# Reading side-chain swaps in a minibinder for MnhE

The starting design is a 64-residue minibinder that lays two helices across MnhE, a subunit of a multicomponent Na+:H+ antiporter from Rhodobacterales.

Target: MNGFLFNLLLAFAWAAMTGDYSLGSIATGAVLGFVALWLSQPLTGIDRLYFKRLYRITYLALFFLWELILSSIKVAWDVIRPVPRNNPALIDIPLTVKNDFEILLLTNLISLTPGTLSVDVSEDRETLIVHAMFADDPDALRKDIKDGFERLIMGVFET

Starting binder: SKIEALKRLLDHHYSAAFERMPKLAAILFEDDPEVKEELIEEAREALEKITEKQYKLWKELKSQ

Folding the sequences together gives this model.
Amino acid sequence: MNGFLFNLLLAFAWAAMTGDYSLGSIATGAVLGFVALWLSQPLTGIDRLYFKRLYRITYLALFFLWELILSSIKVAWDVIRPVPRNNPALIDIPLTVKNDFEILLLTNLISLTPGTLSVDVSEDRETLIVHAMFADDPDALRKDIKDGFERLIMGVFET
Amino acid sequence: SKIEALKRLLDHHYSAAFERMPKLAAILFEDDPEVKEELIEEAREALEKITEKQYKLWKELKSQ
Repeated sequence: MNGFLFNLLLAFAWAAMTGDYSLGSIATGAVLGFVALWLSQPLTGIDRLYFKRLYRITYLALFFLWELILSSIKVAWDVIRPVPRNNPALIDIPLTVKNDFEILLLTNLISLTPGTLSVDVSEDRETLIVHAMFADDPDALRKDIKDGFERLIMGVFET
Repeated sequence: SKIEALKRLLDHHYSAAFERMPKLAAILFEDDPEVKEELIEEAREALEKITEKQYKLWKELKSQ
């Protein structure tokens, strides 16, 4: 049984009931549908792995949106200052993820975040090269990425 | 101006995020290996375009 399809149907059902098909309304319906499916899973027979995975994907998405906002403020503040305080550099990040899609997802999230840009992945897929606008402490940046995006991505693919 | 360049950079990041996040999520739930690989390749191509525009907008902001 595909729980994602049920969640999507519930999201559109919510939009239809409210008469509002905006992205915000559909997102609201998806959240409410998730909670409803989670609470009703003994009755529907939907796979518990689906809920665990969906929880982790949702958390990753919310974490990314939080980082997007924080990074936007950081970049905007630097632009407003009369003398910029950024220290751009290329940073090597050792990869724990090896799957091509996990690497793609990681590079997408890093590049979508203002102030960081995925530049290249090494031939052996051991190292990700990132251009960071605020690279004053490269070890802290590596830790932030590994404990944030990479760790959450690995959680999504855990069984 | 510097503010306009910043606005264009951030507009790009937010537009790209809202376009790509649902598509990346769809890949996670795709069961057909051939369709999944096709979606992964589309995502890779999209990332290249996003990254090139990001770099261009960053250079414009820096030149202000």

The first helix runs along a largely hydrophobic target surface, from Val79 past Phe64 to Phe101. The second returns over the target's Leu112 and Leu117. Every structure and binding outcome here is computed, and nothing is measured. Each trial applies swaps to the current lead, initially the starting design, and is judged against it.

## Trial 1: A16I/A17M

Problem: Would dropping A16I/A17M mean missing a better binder?

Solution: No, predicted binding declines. Ile16 settles against target Leu112, while Met17 reaches beyond target Phe64 to Leu65 and Leu68. The added contacts do not explain the loss.

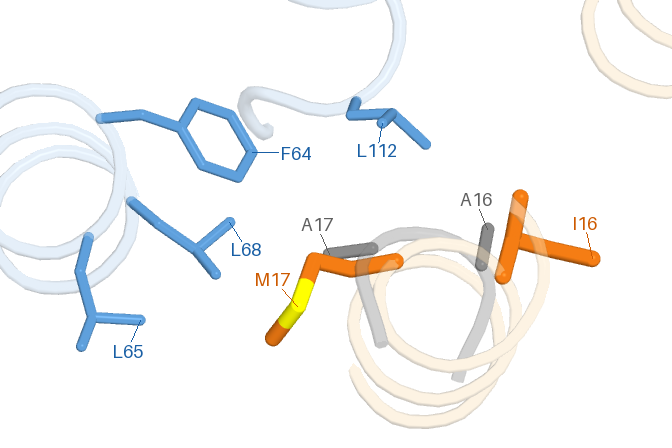
A16I/A17M near target Phe64, Leu65, Leu68 and Leu112, with old side chains gray, new ones orange and target residues blue. Dashes in these pictures mark polar contacts in a single prediction; the text counts only contacts that most of the models share.

## Trial 2: H13M/Q54T

Problem: Does H13M/Q54T leave predicted affinity intact?

Solution: Yes, it holds, and the lead stays. Hydrogen bonds to the target backbone at Leu112 and Thr116 disappear, but Met13 lies along target Leu112, Thr113 and Pro114, which may compensate.

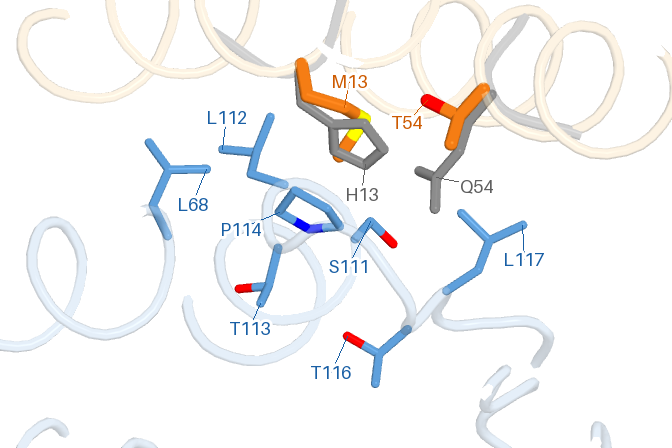
H13M/Q54T beside target Leu112, Pro114, Thr116 and Leu117.

## Trial 3: H13D/A17S

Problem: Say we introduce H13D/A17S. Gain, loss or no real change?

Solution: A predicted loss. Asp13 still touches target Pro114 but lacks histidine's backbone hydrogen bond, and Ser17 brings a hydroxyl to target Phe64. Either polar group may suit these greasy surroundings poorly.

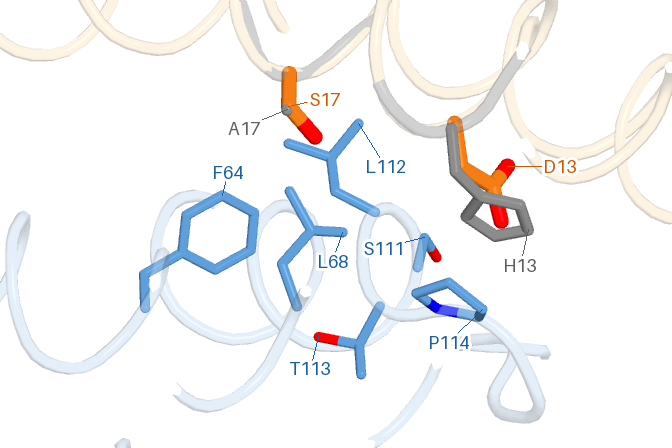
H13D/A17S near target Phe64, Leu112 and Pro114.

## Trial 4: I50T

Problem: How would binding shift with I50T?

Solution: It is predicted to hardly move, so the lead stands. Thr50 lets go of target Leu112, but binder Arg20 now covers that residue and hydrogen-bonds to target Asn108, perhaps offsetting the loss.

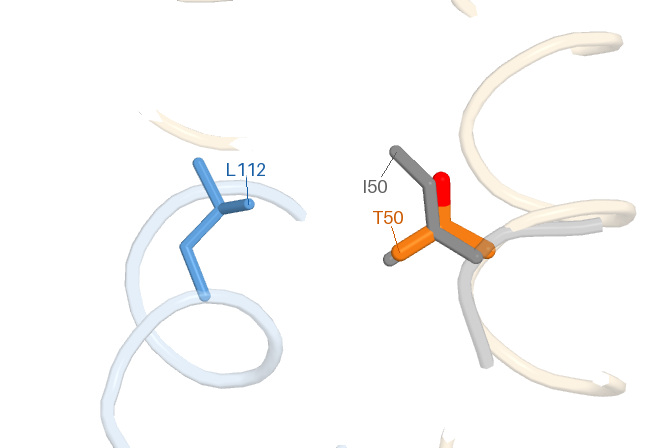
I50T beside target Leu112.

## Trial 5: K2P/F29E

Problem: Would skipping K2P/F29E cost us a better binder?

Solution: No, modelled binding weakens. Pro2 only grazes target Val79, where lysine rested, Glu29 gives up phenylalanine's contact with target Ile57, and the binder sits differently. Either swap could be responsible.

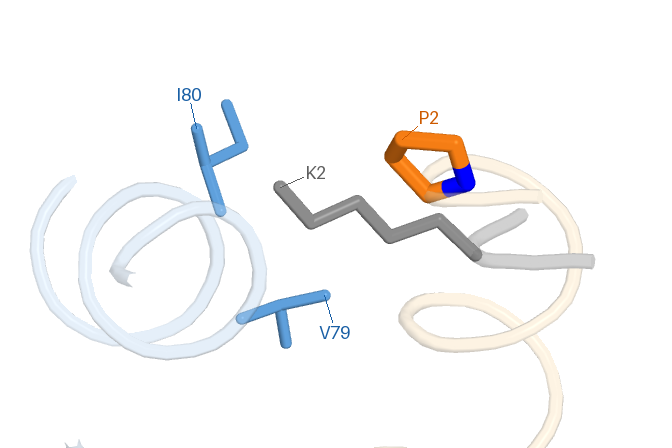
K2P near target Val79 and Ile80, with the old binder laid onto the new pose.

## Trial 6: K2R

Problem: Does affinity survive K2R?

Solution: Yes, the prediction is about the same. Arg2 keeps lysine's contact with target Val79 and adds a hydrogen bond to its backbone, with no evident benefit. The lead is unchanged.

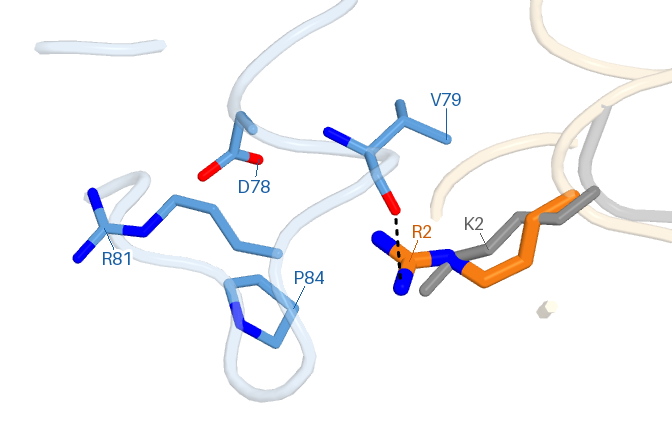
K2R beside target Val79.

## Trial 7: M21Q/L28P/R44L

Problem: Suppose we make M21Q/L28P/R44L. Gain, loss or neither?

Solution: A computed loss. Gln21 hydrogen-bonds to target Ala61's backbone but leaves Leu65, while Leu44 gains a firmer contact with target Leu104. Pro28 keeps leucine's partners, though proline may strain the helix. The effects cannot be separated.

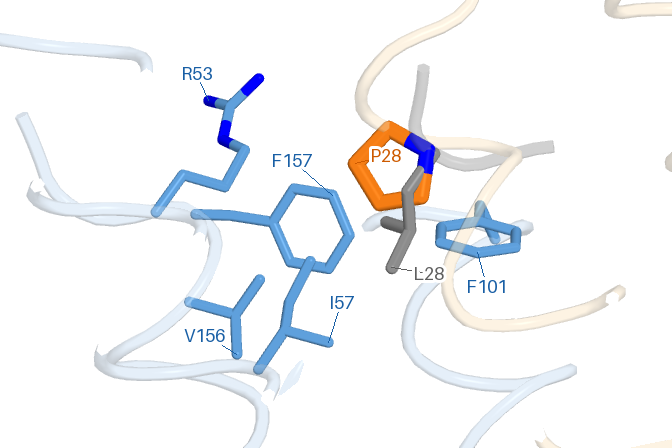
L28P among target Ile57, Phe101 and Phe157.

## Trial 8: Y14W/F29I/T51V

Problem: Which way would Y14W/F29I/T51V move binding?

Solution: It is expected to strengthen, and this becomes the current lead. Trp14 preserves tyrosine's hydrogen bond to target Ser72, and its broader ring reaches Ile69 as well as Leu68. Ile29 trades target Ile57 for Phe4, and Val51 trades target Leu117 for Ser118. The credit belongs to the set.

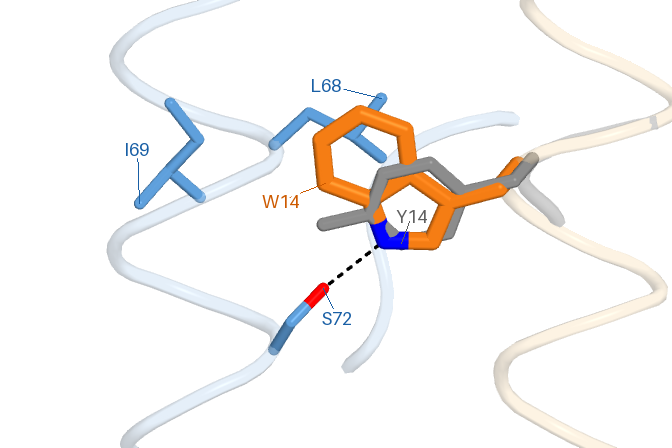
Y14W beside target Leu68, Ile69 and Ser72.

## Trial 9: L24N/L28A

Problem: If we discard L24N/L28A, do we miss an improvement?

Solution: No, predicted binding falls. Asn24 forms a hydrogen bond to target Asn108, but Ala28 loses target Ile57, Phe101 and Leu105, keeping only Phe157. One polar bond may not repay the lost hydrophobic cover.

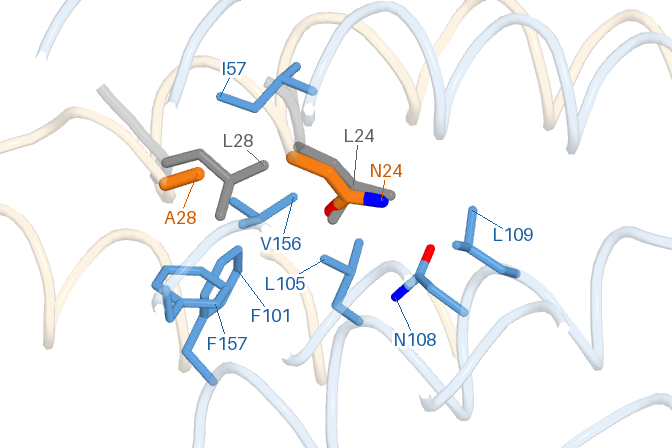
L24N/L28A near target Phe101, Leu105, Asn108 and Phe157.

## Trial 10: A17M/L24Q

Problem: Is affinity preserved with A17M/L24Q?

Solution: No, predicted affinity drops sharply. Gln24 keeps target Leu105 but loses Asn108. Met17 spreads onto target Leu68 and Leu112, while binder Met21 loses target Ala61 and Phe64, suggesting crowding. Binder Arg44 also nears the like-charged target Arg125.

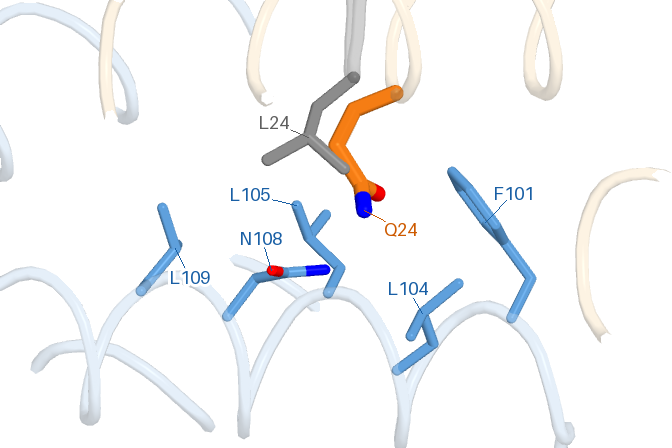
L24Q beside target Leu105 and Asn108.

## Trial 11: I40P

Problem: Say we introduce I40P. Gain, loss or no real change?

Solution: A large predicted loss. Ile40 rested on target Phe101, and with proline the binder has no reliable placement. Lacking a backbone NH, proline may disrupt the second helix.

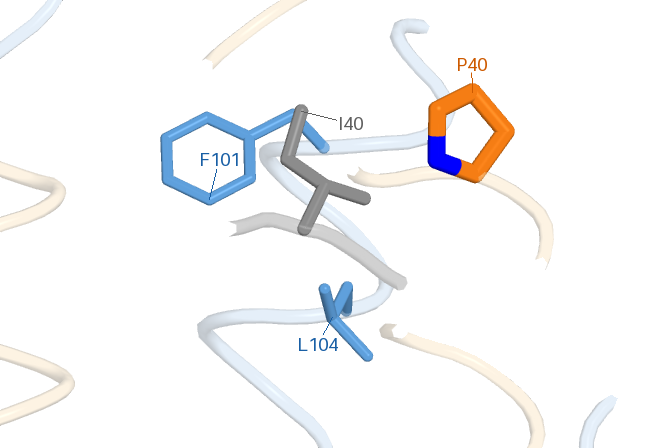
I40P near target Phe101 and Leu104, with the variant laid onto the earlier pose.

## Trial 12: I29F/V51I

Problem: How would binding respond to I29F/V51I?

Solution: It strengthens in the model, giving a new lead. The restored Phe29 moves from target Phe4 back to Ile57, and the longer Ile51 touches target Ser111 as well as Ser118. Either may fill its space better.

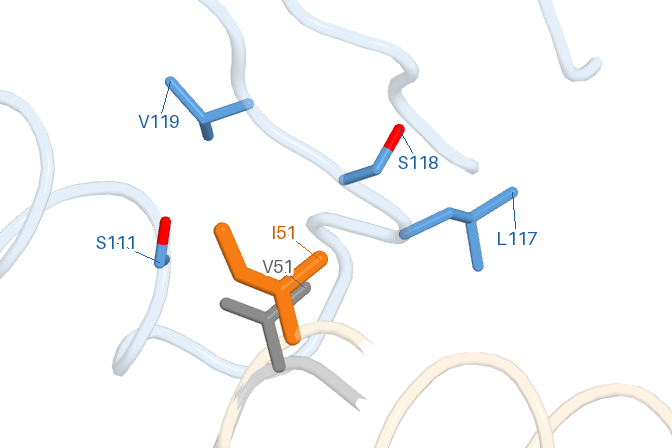
V51I near target Ser111 and Ser118.

## Trial 13: L10Y/Y55F

Problem: Would leaving out L10Y/Y55F forfeit a better binder?

Solution: No, computed binding declines steeply. Tyr10 hydrogen-bonds to the target backbone at Ser72 and Ala76 but abandons Pro114, and Phe55 only brushes target Leu117, where tyrosine sat. The new bonds apparently cannot replace the old fit.

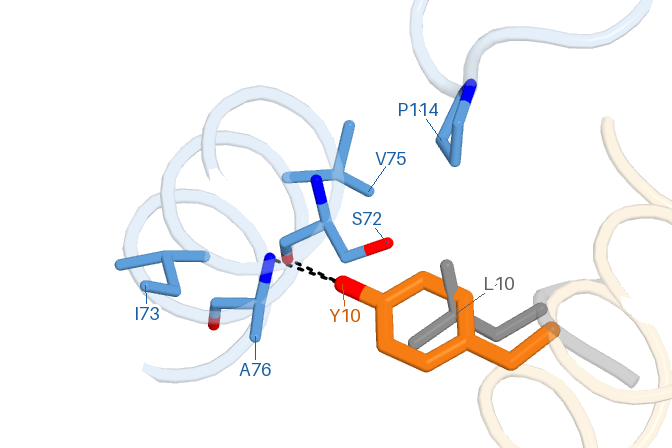
L10Y near target Ser72, Val75, Ala76 and Pro114.

## Trial 14: Q54I/L61F

Problem: Does Q54I/L61F leave affinity intact?

Solution: No, modelled affinity drops. Ile54 touches target Leu117 but cannot make glutamine's hydrogen bonds to the backbone of target Ser111 and Thr116. Phe61 simply retains target Val79. The lost bonds may matter, although Thr54 was tolerated alongside Met13.

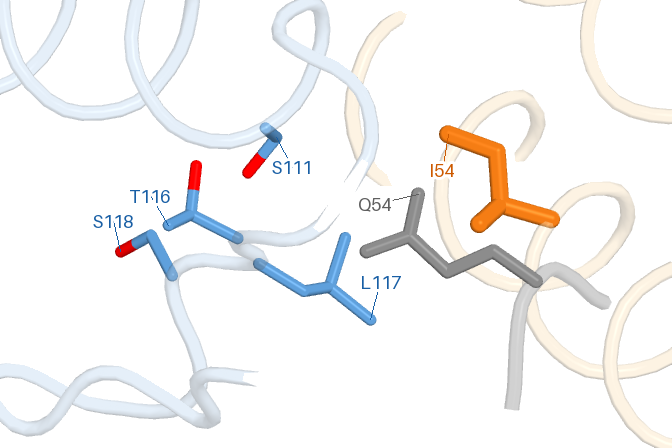
Q54I beside target Ser111, Thr116 and Leu117.

## Trial 15: L6D/L10A/L24A

Problem: Suppose we make L6D/L10A/L24A. Gain, loss or neither?

Solution: A large computed loss, with no dependable pose. The three leucines covered target Ala76 and Val79, Ser72 and Pro114, and Leu105 and Asn108, respectively. A charge and two methyl groups probably leave too little to anchor the helix.

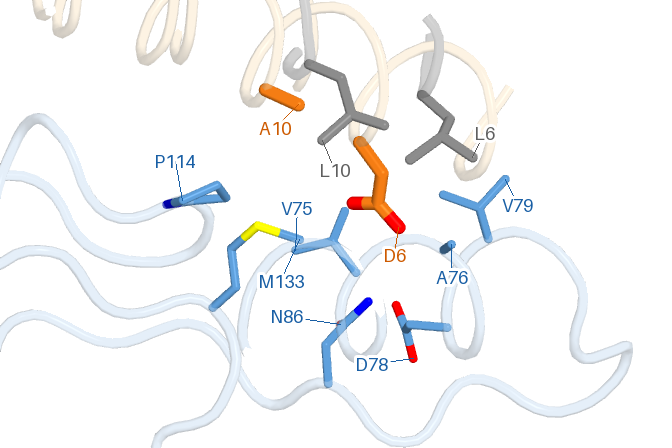
L6D/L10A near target Ala76, Val79 and Pro114.

## Trial 16: H13R

Problem: How would binding shift with H13R?

Solution: It is predicted to weaken greatly. Arg13 hydrogen-bonds to the target backbone at Thr113 and Thr116 instead of Leu112, while binder Gln54 loses its own bond to Thr116. Since neutral methionine was tolerated, arginine's charge or reach may be the trouble.

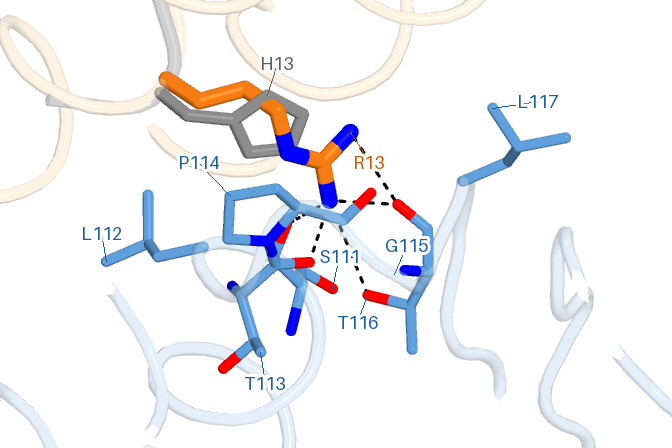
H13R beside target Leu112, Thr113, Pro114 and Thr116.

## Trial 17: A25V/Q54N

Problem: Would dropping A25V/Q54N mean missing a better binder?

Solution: Yes, it is predicted to bind better and becomes the lead. Val25 reaches target Ile57, where alanine had no lasting contact. The shorter Asn54 keeps the backbone bonds to target Ser111 and Thr116 and adds one to Leu117. Both changes plausibly help.

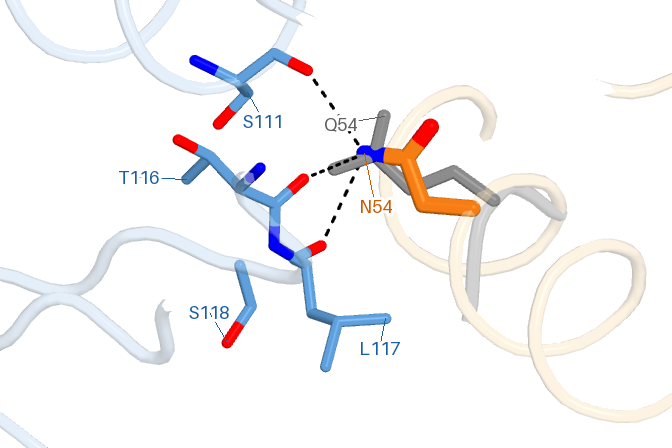
Q54N beside target Ser111, Thr116 and Leu117.

## Trial 18: K62R

Problem: Does affinity survive K62R?

Solution: Yes, computed affinity is about the same. Both positively charged side chains hydrogen-bond to target Asn86, and the lead keeps its lysine.

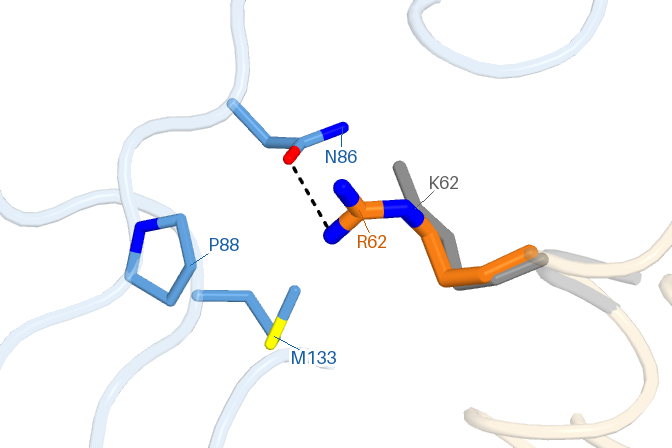
K62R beside target Asn86.

## Trial 19: L28V

Problem: Say we introduce L28V. Gain, loss or no real change?

Solution: A predicted gain, and a new lead. Val28 releases target Ile57 and Val156 but keeps Phe101 and Phe157, while binder Phe29 gains target Arg53 and Leu54. Valine may make room for its neighbor while still covering Phe101, which alanine did not.

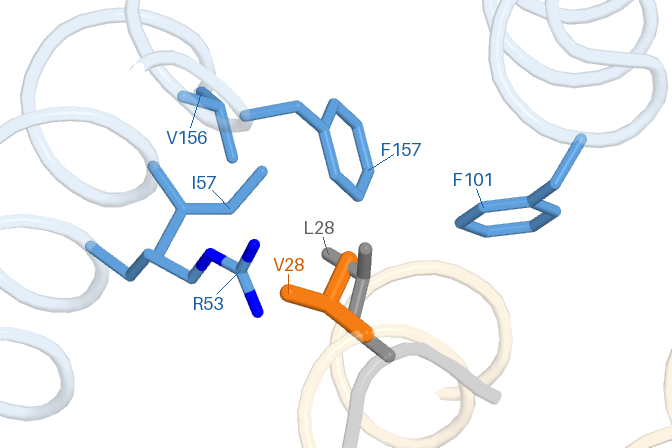
L28V among target Ile57, Phe101, Val156 and Phe157.

## The resulting design

The best design overall carries Y14W/A25V/L28V/T51I/Q54N and is predicted, with a confidently modelled interface, to bind far better than the start.

Final binder: SKIEALKRLLDHHWSAAFERMPKLVAIVFEDDPEVKEELIEEAREALEKIIEKNYKLWKELKSQ

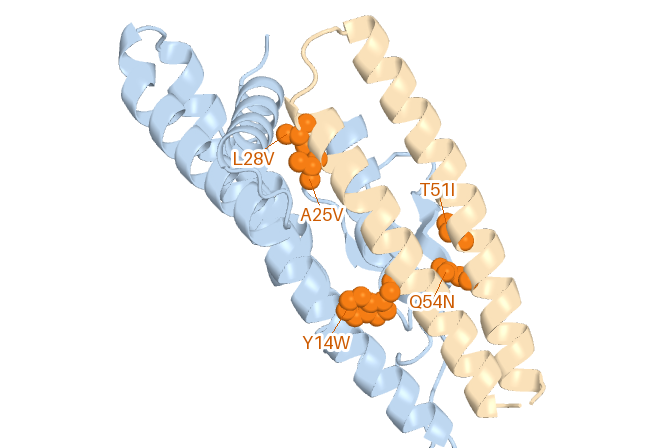
The final complex, with the target pale blue, the binder pale orange and side chains that differ from the start as orange spheres.

## What MnhE wants

The predictions favor a hydrophobic stripe on the binder's first helix: leucines at 6, 10 and 24, a small Ala17 facing target Phe64, and Met21. Trp14 pairs a broad ring with a hydrogen bond to target Ser72. Compact valines at 25 and 28, with Phe29, cover the patch around target Ile57, Phe101 and Phe157.

On the second helix, they favor Ile40 against target Phe101, Ile51 and Tyr55 along the target strand at Ser118, and a short amide at 54 to bond with the target backbone. Binder positions 2 and 62 accept lysine or arginine, and 50 tolerates threonine.

They disfavor helix prolines, charge at binder position 13, bulk at 10 or 17, and polar or tiny replacements in the hydrophobic stripe, though much of this evidence comes from combined swaps. Extra contacts or hydrogen bonds alone do not guarantee better predicted binding.